# Substitutions in a nanobody designed against a DUF2218 domain-containing protein

The target is a DUF2218 domain-containing protein from Gammaproteobacteria.

Target sequence: MKTLKAHVSTPHGERYIARLCRHFSHKIPATWEGTRGEIHFDMGTCKLEANETALLLRAEAENGENVQTVADVTGSHLERFAAGGREGEKLTVAWAP

Starting nanobody, numbered sequentially along the chain: QVQLVESGGGSVQAGGSLRLSCAASGYTLDIFAMGWFRQAPGKEREGVAALRVYGGRTYYADSVKGRFTVSLDNAKNTVYLQMNSLKPEDTALYYCAASDRYTSRYYDPSAYDYWGQGTQVTVSA

The two are predicted to dock like this:
């Protein structure tokens, strides 16, 4: 099991969780409630948790290539939704082990 | 709906180079992967090279590794296949394909839902 984590400073984490999980739920299993969410890609899982100041992301997969795929897809969607949504926020999602 | 149009095919002598282009249009925002496939007469369509749009990772069949390079120009929504050191065995109809499914099956034609019309590459000895 390989893991990548990201800490994204934002007061809008709960909104982003709902937006990300709703978007992905059209194609793959994704669930969310309140400050928590999970997205189940074919090659791995992204877990999401928000508090008042941050959105925390955890990508998990069997190997390094798959965990990087989960991280890249989730991070790019978050950055796109933040920039193009009503928040108008430029986020940079940085992943670390 | 995604439309793919290939160009750049042609005839070259062995050892030569060609660059294939694939212009994507339509609803391209959710494309996960772009791939190049080829089919020679009497053979099955086979994966040649692919690019994962998120993160830009590339994948190559063993028969072309070191000779072919796949790349993406996001500004033009165009994927390229640079083919160097061409061999007669590379002669085939080359197809561009795209997938909006989250899959690791980069060489599997069934993972791709959008296809171009194909462009012929002929390599003479």
């Amino acid at each position: 099991m390989k893991t990548l984590k990201a800490h994204v400073s934002t007061p809008h984490g709960e909104r982003y969780i709902a937006r990300l999980c709703r978007h992905f739920s059209h194609k793959i299993p994704a669930t969310w409630e309140g400050t928590r969410g999970e997205i189940h890609f074919d090659m791995g899982t992204c877990k999401l948790e928000a508090n008042e100041t941050a959105l925390l992301l955890r990508a998990e997969a069997e190997n390094g290539e798959n965990v990087q795929t989960v991280a890249d897809v989730t991070g790019s969607h978050l950055e796109r939704f933040a920039a193009g949504g009503r928040e108008g926020e430029k986020l940079t999602v940085a992943w670390a082990p | 709906q995604v439309q793919l149009v290939e160009s750049g095919g042609g005839s070259v002598q062995a050892g030569g180079s060609l660059r294939l282009s694939c212009a994507a249009s339509g609803y391209t925002l959710d494309i996960f992967a772009m791939g190049w496939f080829r089919q020679a007469p009497g053979k099955e369509r086979e994966g040649v090279a692919a690019l994962r749009v998120y993160g830009g990772r590339t994948y190559y069949a063993d028969s072309v590794k070191g000779r072919f390079t796949v790349s993406l120009d996001n500004a033009k929504n165009t994927v390229y296949l640079q083919m160097n050191s061409l061999k007669p065995e590379d002669t085939a109809l080359y197809y561009c394909a795209a997938s909006d499914r989250y899959t690791s099956r980069y060489y599997d034609p069934s993972a791709y839902d959008y296809w171009g019309q194909g462009t012929q590459v002929t390599v003479s000895a």

All structures and binding effects described here are computational predictions, and none is measured experimentally.

## Mutant 1: Pro57 and Leu103

With proline in place of Arg57 and leucine in place of Thr103, the nanobody shows a large predicted loss in affinity against the starting design, which is the first reference. Arg57, in CDR2, forms a salt bridge with target Glu65, while Thr103, in CDR3, only grazes target Met43. Proline removes that charge and constrains the backbone, but either substitution could contribute. The mutant cannot be placed reliably on the target.

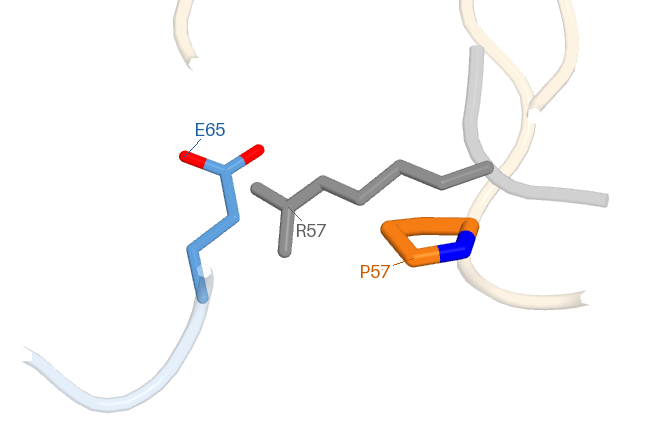
Proline in place of Arg57 near target Glu65, with the old side chain gray, the new one orange and target residues blue. Dashes in these pictures mark polar contacts in a single prediction; the text counts only contacts that most of the models share.

## Mutant 2: Ser103

Serine in place of Thr103 is predicted to weaken binding. The smaller side chain brushes target Asp42 instead of Met43. Elsewhere, nanobody Asp30 and Arg52 lose their salt bridges to target Arg80 and Asp72, respectively. Nanobody Leu29 trades its backbone hydrogen bond to Arg80 for packing against target His77 and Arg80, and Asp30 gains a hydrogen bond to target His23. The new contacts apparently do not make up for the lost ones.

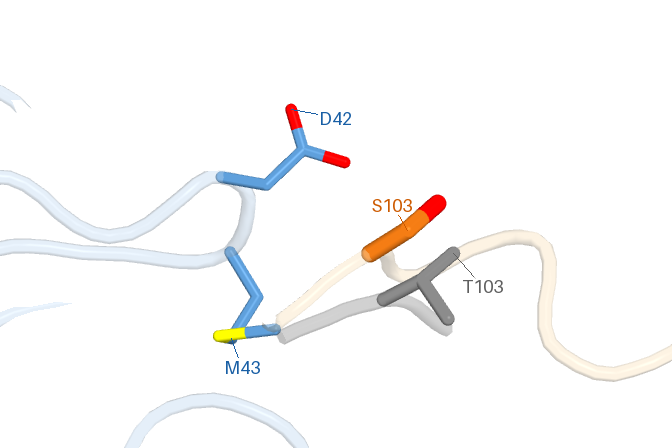
Serine in place of Thr103, with target Asp42 and Met43.

## Mutant 3: Phe30 and Lys102

With phenylalanine in place of Asp30 and lysine in place of Tyr102, modelled binding appears greatly diminished. Asp30, in CDR1, pairs with target Arg80, and Tyr102, in CDR3, rests against target Phe24, Ile28, Phe41 and Val73. The substitutions remove an ion pair and bring a charge to a hydrophobic patch, either of which could be costly. No dependable binding geometry emerges.

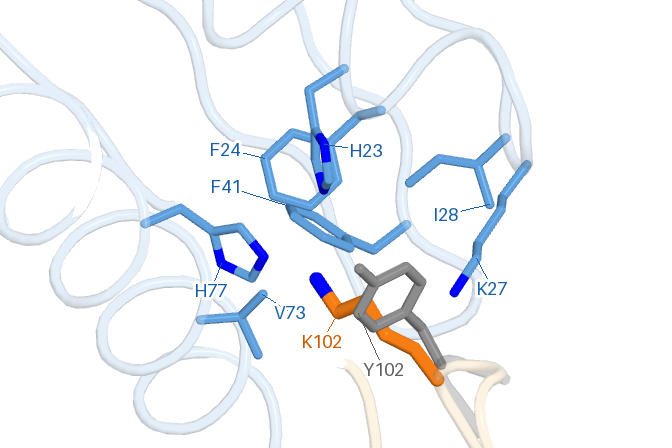
Lysine in place of Tyr102, overlaid on the reference pose, near target Phe24, Ile28, Phe41 and Val73.

## Mutant 4: Lys54

For lysine in place of Tyr54, binding is expected to fall sharply. This CDR2 tyrosine lies against target Asp72, Val73, Ser76 and His77, along the face of a helix. Lysine might pair with Asp72, but the mutant's position is uncertain, suggesting that a flexible cation cannot replace the broad ring.

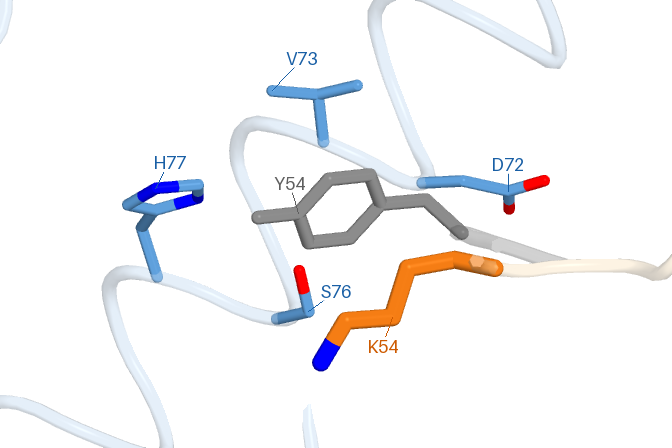
Lysine in place of Tyr54, with target Asp72, Val73, Ser76 and His77.

## Mutant 5: Arg54 and Asn100

Arginine in place of Tyr54, together with asparagine in place of Asp100, gives a large computed loss in affinity. No reliable complex is obtained. Position 54 again exchanges its ring for a cation, while Asp100, in CDR3, normally hydrogen-bonds to target Lys27 through backbone. The result agrees with mutant 4, although the loss of charge at position 100 may also matter.

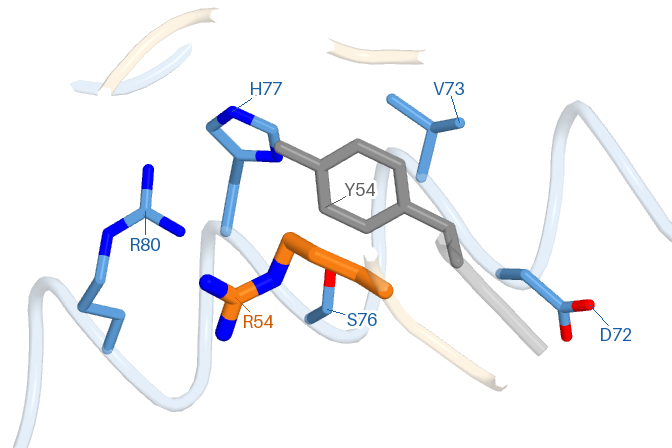
Arginine in place of Tyr54, with target Asp72, Val73, Ser76, His77 and Arg80.

## Mutant 6: Thr52 and Phe102

Threonine in place of Arg52, with phenylalanine in place of Tyr102, greatly weakens predicted binding. Arg52, in CDR2, lies against target Thr69, hydrogen-bonds to it and forms a salt bridge with target Asp72. Threonine has neither the reach nor the charge for this role, whereas phenylalanine removes only a hydroxyl. The pose is unresolved, and the two effects cannot be separated.

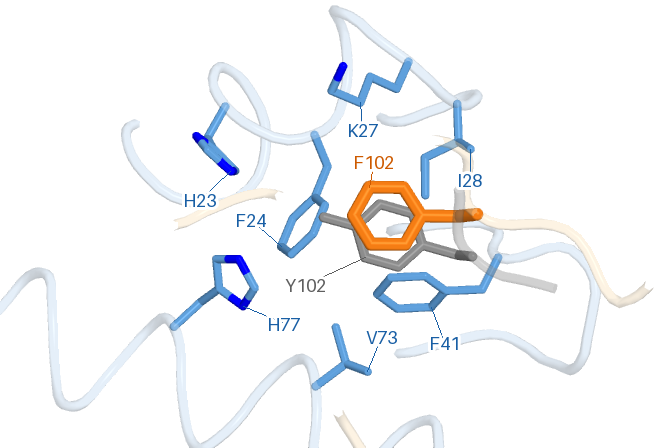
Phenylalanine in place of Tyr102, near target Phe24, Ile28, Phe41 and Val73.

## Mutant 7: Lys52 and Trp100

In the presence of lysine in place of Arg52 and tryptophan in place of Asp100, predicted binding appears much reduced. Lysine keeps the charge but lacks the guanidinium group suited to engaging target Thr69 and Asp72 together. Tryptophan adds considerable bulk beside target Lys27. Either could explain why the nanobody finds no well-defined position.

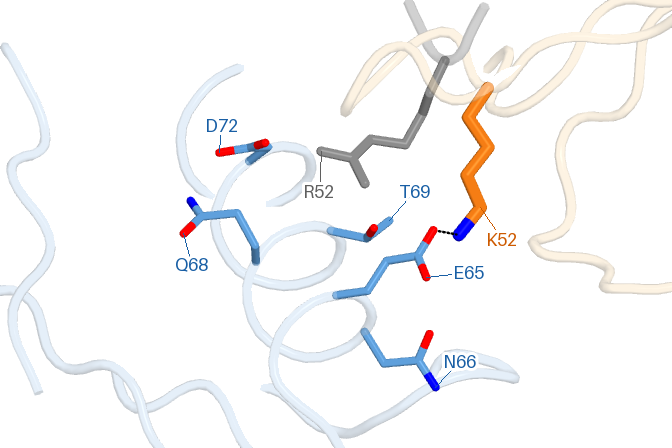
Lysine in place of Arg52, near target Thr69 and Asp72.

## Mutant 8: Asp52 and Val102

For aspartate in place of Arg52 and valine in place of Tyr102, binding is expected to drop steeply. Aspartate would put a negative charge near target Asp72, and valine would cover less of the patch around target Phe24 and Phe41. Both explanations remain inferences, since the complex is not modelled reliably.

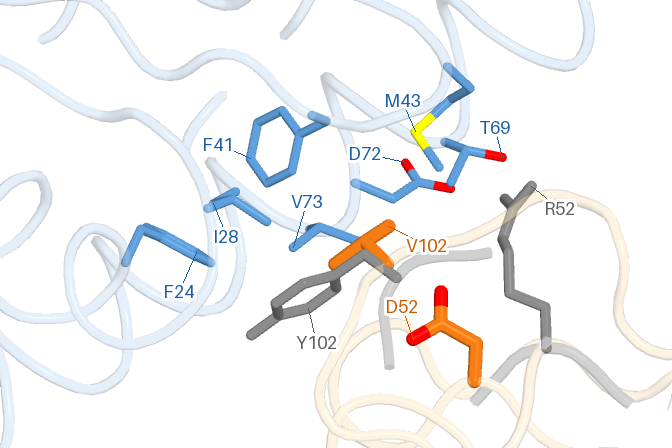
Aspartate in place of Arg52 and valine in place of Tyr102, near target Phe24, Phe41, Thr69 and Asp72.

## Mutant 9: Glu55 and His102

The mutant with glutamate in place of Gly55 and histidine in place of Tyr102 shows a large predicted loss in affinity. Gly55, in CDR2, sits at the edge of target Asp72, where glutamate could be repelled. Histidine offers the target's hydrophobic patch a smaller, more polar ring. The binding mode is uncertain, and neither substitution can be singled out.

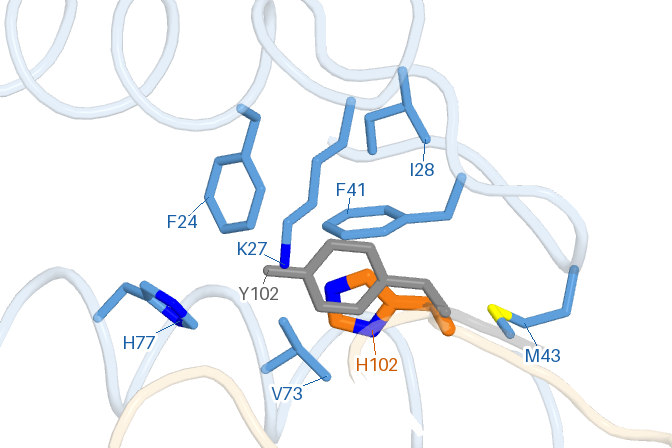
Histidine in place of Tyr102, overlaid on the reference pose, near target Phe24, Ile28, Phe41 and Val73.

## Mutant 10: Leu100 and Val103

Leucine in place of Asp100, with valine in place of Thr103, is predicted to weaken binding severely. Both remove polar groups from CDR3, near target Lys27 and Met43, respectively. The original backbone hydrogen bond and glancing contact do not readily explain so large an effect, and the mutant yields no trustworthy pose to examine.

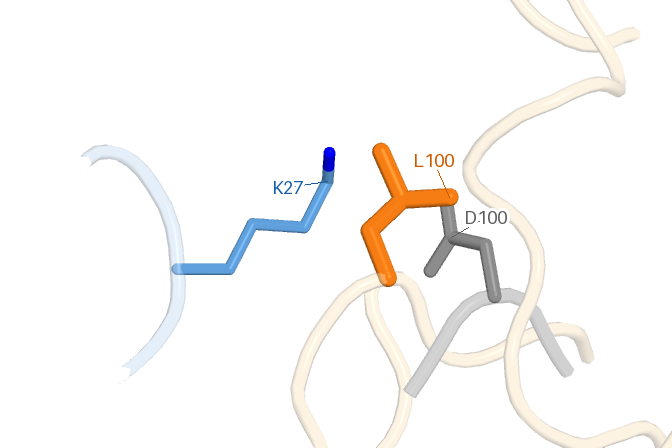
Leucine in place of Asp100, with target Lys27.

## Mutant 11: Lys101

With lysine in place of Arg101, modelled binding appears diminished. Neither side chain makes lasting contact with the target from this CDR3 position. The backbone hydrogen bond between nanobody Leu29 and target Arg80 disappears, so the effect is probably indirect.

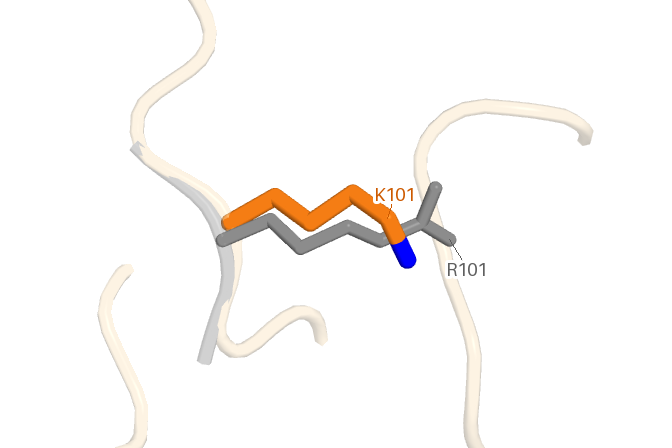
Lysine in place of Arg101, with no target residue close enough to draw.

## Mutant 12: Gly54

For glycine in place of Tyr54, binding is expected to fall heavily. Glycine removes the side chain that covers the target helix from Asp72 to His77, and the nanobody no longer settles convincingly. Because no charge is introduced, this result and mutant 4 together point to the lost ring as the likely cause.

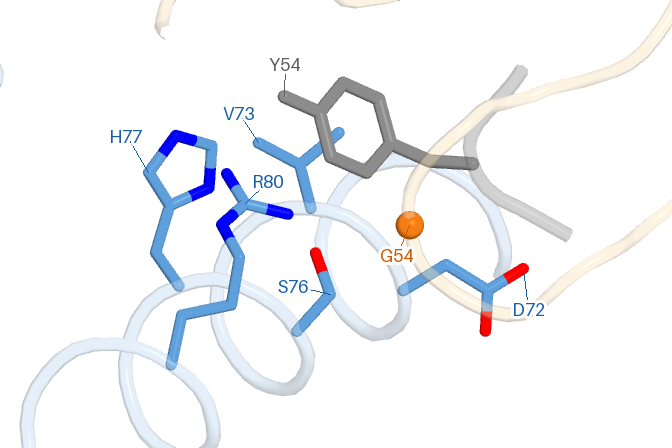
Glycine in place of Tyr54, with target Asp72, Val73, Ser76, His77 and Arg80.

## Mutant 13: Trp102

Tryptophan in place of Tyr102 produces a large computed loss in affinity. No credible arrangement of the complex results, although the side chain remains aromatic. The patch formed by target Phe24, Ile28, Phe41 and Val73 therefore seems to select for tyrosine's particular shape or hydroxyl, with aromatic character alone being insufficient.

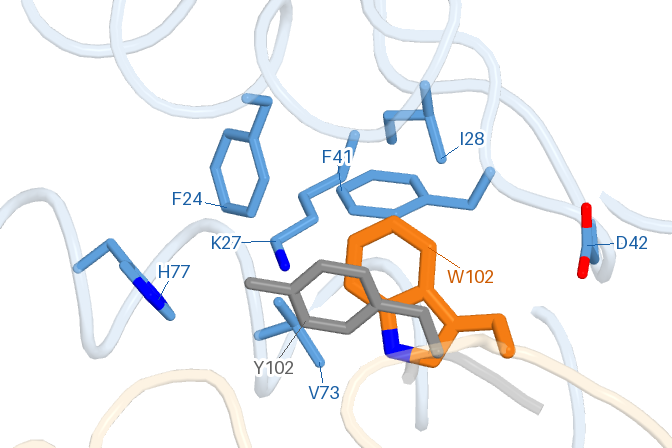
Tryptophan in place of Tyr102, near target Phe24, Ile28, Phe41 and Val73.

## Mutant 14: Pro52 and Asn100

Proline in place of Arg52, with asparagine in place of Asp100, strongly weakens predicted binding. Proline cannot reproduce the polar contacts with target Thr69 and Asp72, and asparagine removes a negative charge near target Lys27. The pose is again indeterminate. Every replacement at these two positions accompanies another substitution, so their individual costs are unknown.

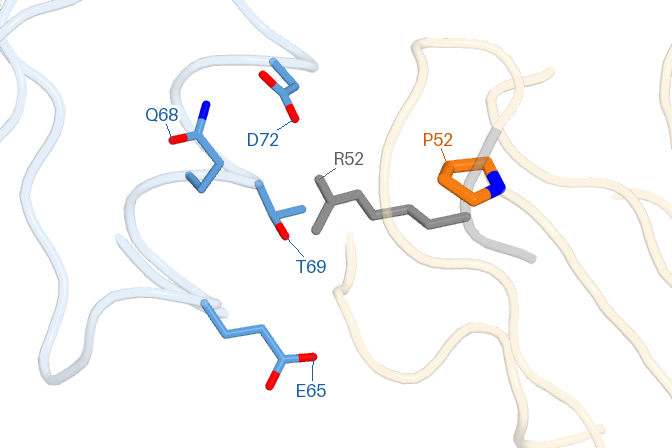
Proline in place of Arg52, with target Glu65, Gln68, Thr69 and Asp72.

## Mutant 15: Lys101 and Thr104

In the presence of lysine in place of Arg101 and threonine in place of Ser104, predicted binding appears enhanced. Lys101 still has no persistent target contact. Ser104, in CDR3, only skims target Met43 and Asn66, whereas threonine packs against Met43, plausibly through its added methyl group. Mutant 11 differs only in lacking Thr104, which points to threonine as the source of the gain in this background. Both substitutions are carried forward in the new reference.

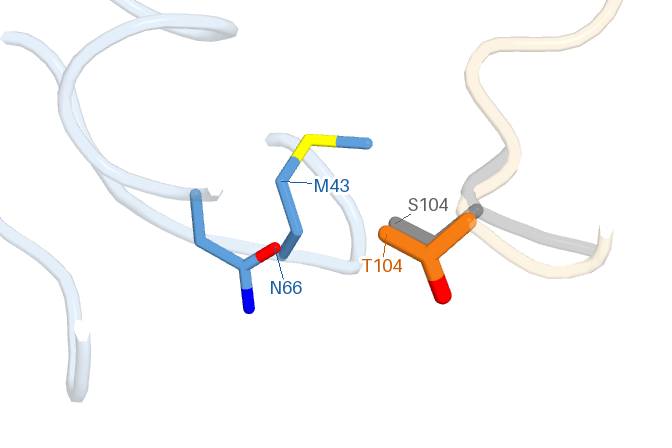
Threonine in place of Ser104, with target Met43 and Asn66.

## Mutant 16: Glu30 and Leu57

For glutamate in place of Asp30 and leucine in place of Arg57, binding is expected to fall below that of the new reference. In that reference's model, Asp30 lightly touches target His23 and Lys27. The longer glutamate forms hydrogen bonds to target His23 and His77 and salt bridges with target Lys27 and Arg80. Leucine, however, gives up the packing and salt bridge with target Glu65. That loss may outweigh the new contacts, although neither substitution is tested alone.

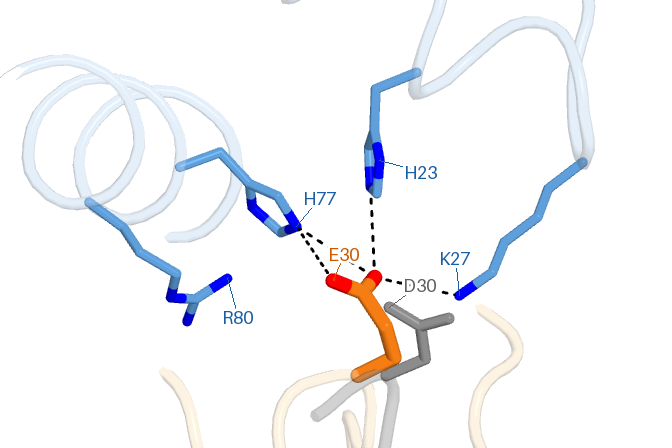
Glutamate in place of Asp30, with target His23, Lys27, His77 and Arg80.

## Mutant 17: Ser103 alongside Lys101 and Thr104

Serine in place of Thr103, now flanked by Lys101 and Thr104, gives a predicted gain in affinity. The faint contact with target Met43 disappears and none replaces it, so the contacts do not explain the gain. The same substitution is unfavorable in mutant 2, which suggests that its effect depends on the neighboring CDR3 residues. Ser103 is kept, and this mutant becomes the reference.

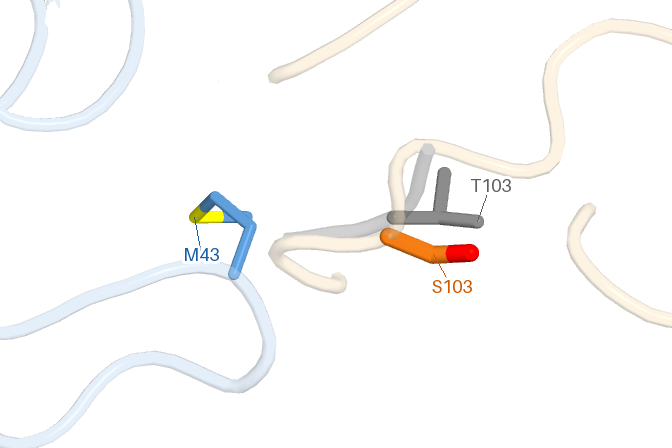
Serine in place of Thr103, with target Met43.

## Mutant 18: Arg55

Arginine in place of Gly55 is predicted to weaken binding greatly. Where glycine only borders target Asp72, arginine forms a salt bridge with it and lies against target Gln68. However, nanobody Arg52 loses its own bridge to Asp72, and nanobody Tyr54 loses contact with target Ser76. Nanobody Asp30 leaves target Arg80 for His23, Lys27 and His77. Together with mutant 9, this suggests that a long side chain at position 55 disturbs the surrounding interface, whichever charge it carries.

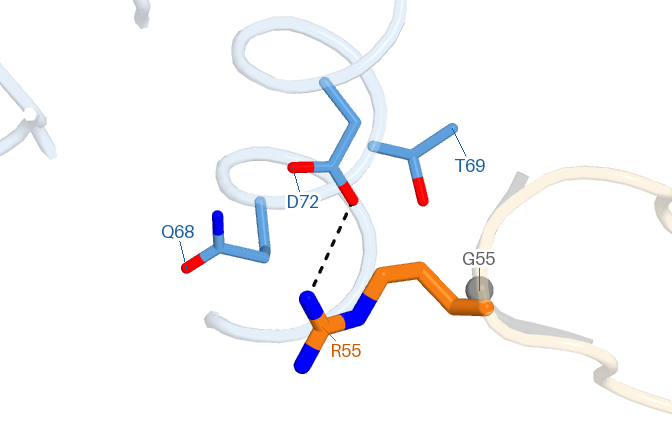
Arginine in place of Gly55, with the reference overlaid on the new pose, near target Gln68, Thr69 and Asp72.

## Final design

Mutant 17 is the best design overall, with lysine in place of Arg101, serine in place of Thr103 and threonine in place of Ser104. Its predicted binding is far stronger than that of the starting nanobody, and its interface is modelled with confidence.

Final sequence: QVQLVESGGGSVQAGGSLRLSCAASGYTLDIFAMGWFRQAPGKEREGVAALRVYGGRTYYADSVKGRFTVSLDNAKNTVYLQMNSLKPEDTALYYCAASDKYSTRYYDPSAYDYWGQGTQVTVSA

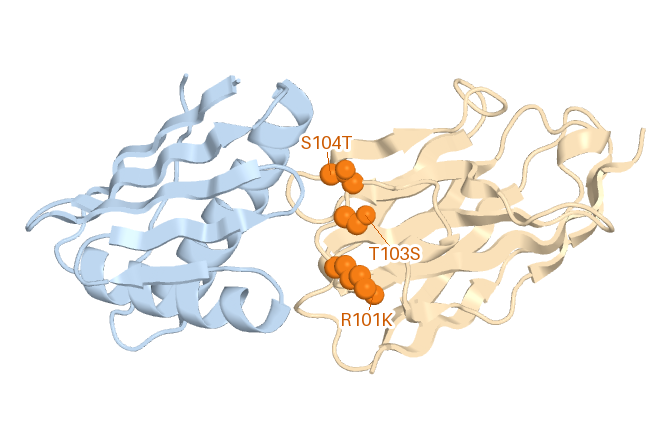
The final complex, with the target pale blue, the nanobody pale orange and the side chains that differ from the start as orange spheres.

## What the predictions favor for this target

The predictions favor tyrosine at nanobody position 54, against the target helix from Asp72 to His77, and at position 102, against target Phe24, Ile28, Phe41 and Val73. Nanobody Phe32 adds packing on target Thr69 and Val73.

Around these rings, the favored design matches the target's charges: Arg52 pairs with target Asp72, Arg57 with target Glu65, and Asp30 with target Arg80. Nanobody Tyr59 also hydrogen-bonds to Glu65, and Asp100 keeps its backbone hydrogen bond to target Lys27. Support for these polar positions rests on modelled contacts and paired substitutions. In CDR3, the predictions favor threonine at position 104 against target Met43, with Lys101 and Ser103 favorable only as part of the combination.

The predictions argue against replacing Tyr54 or Tyr102, even with a larger aromatic at 102, and against putting a long, charged side chain at position 55. They also discourage adding polar contacts at the expense of established salt bridges.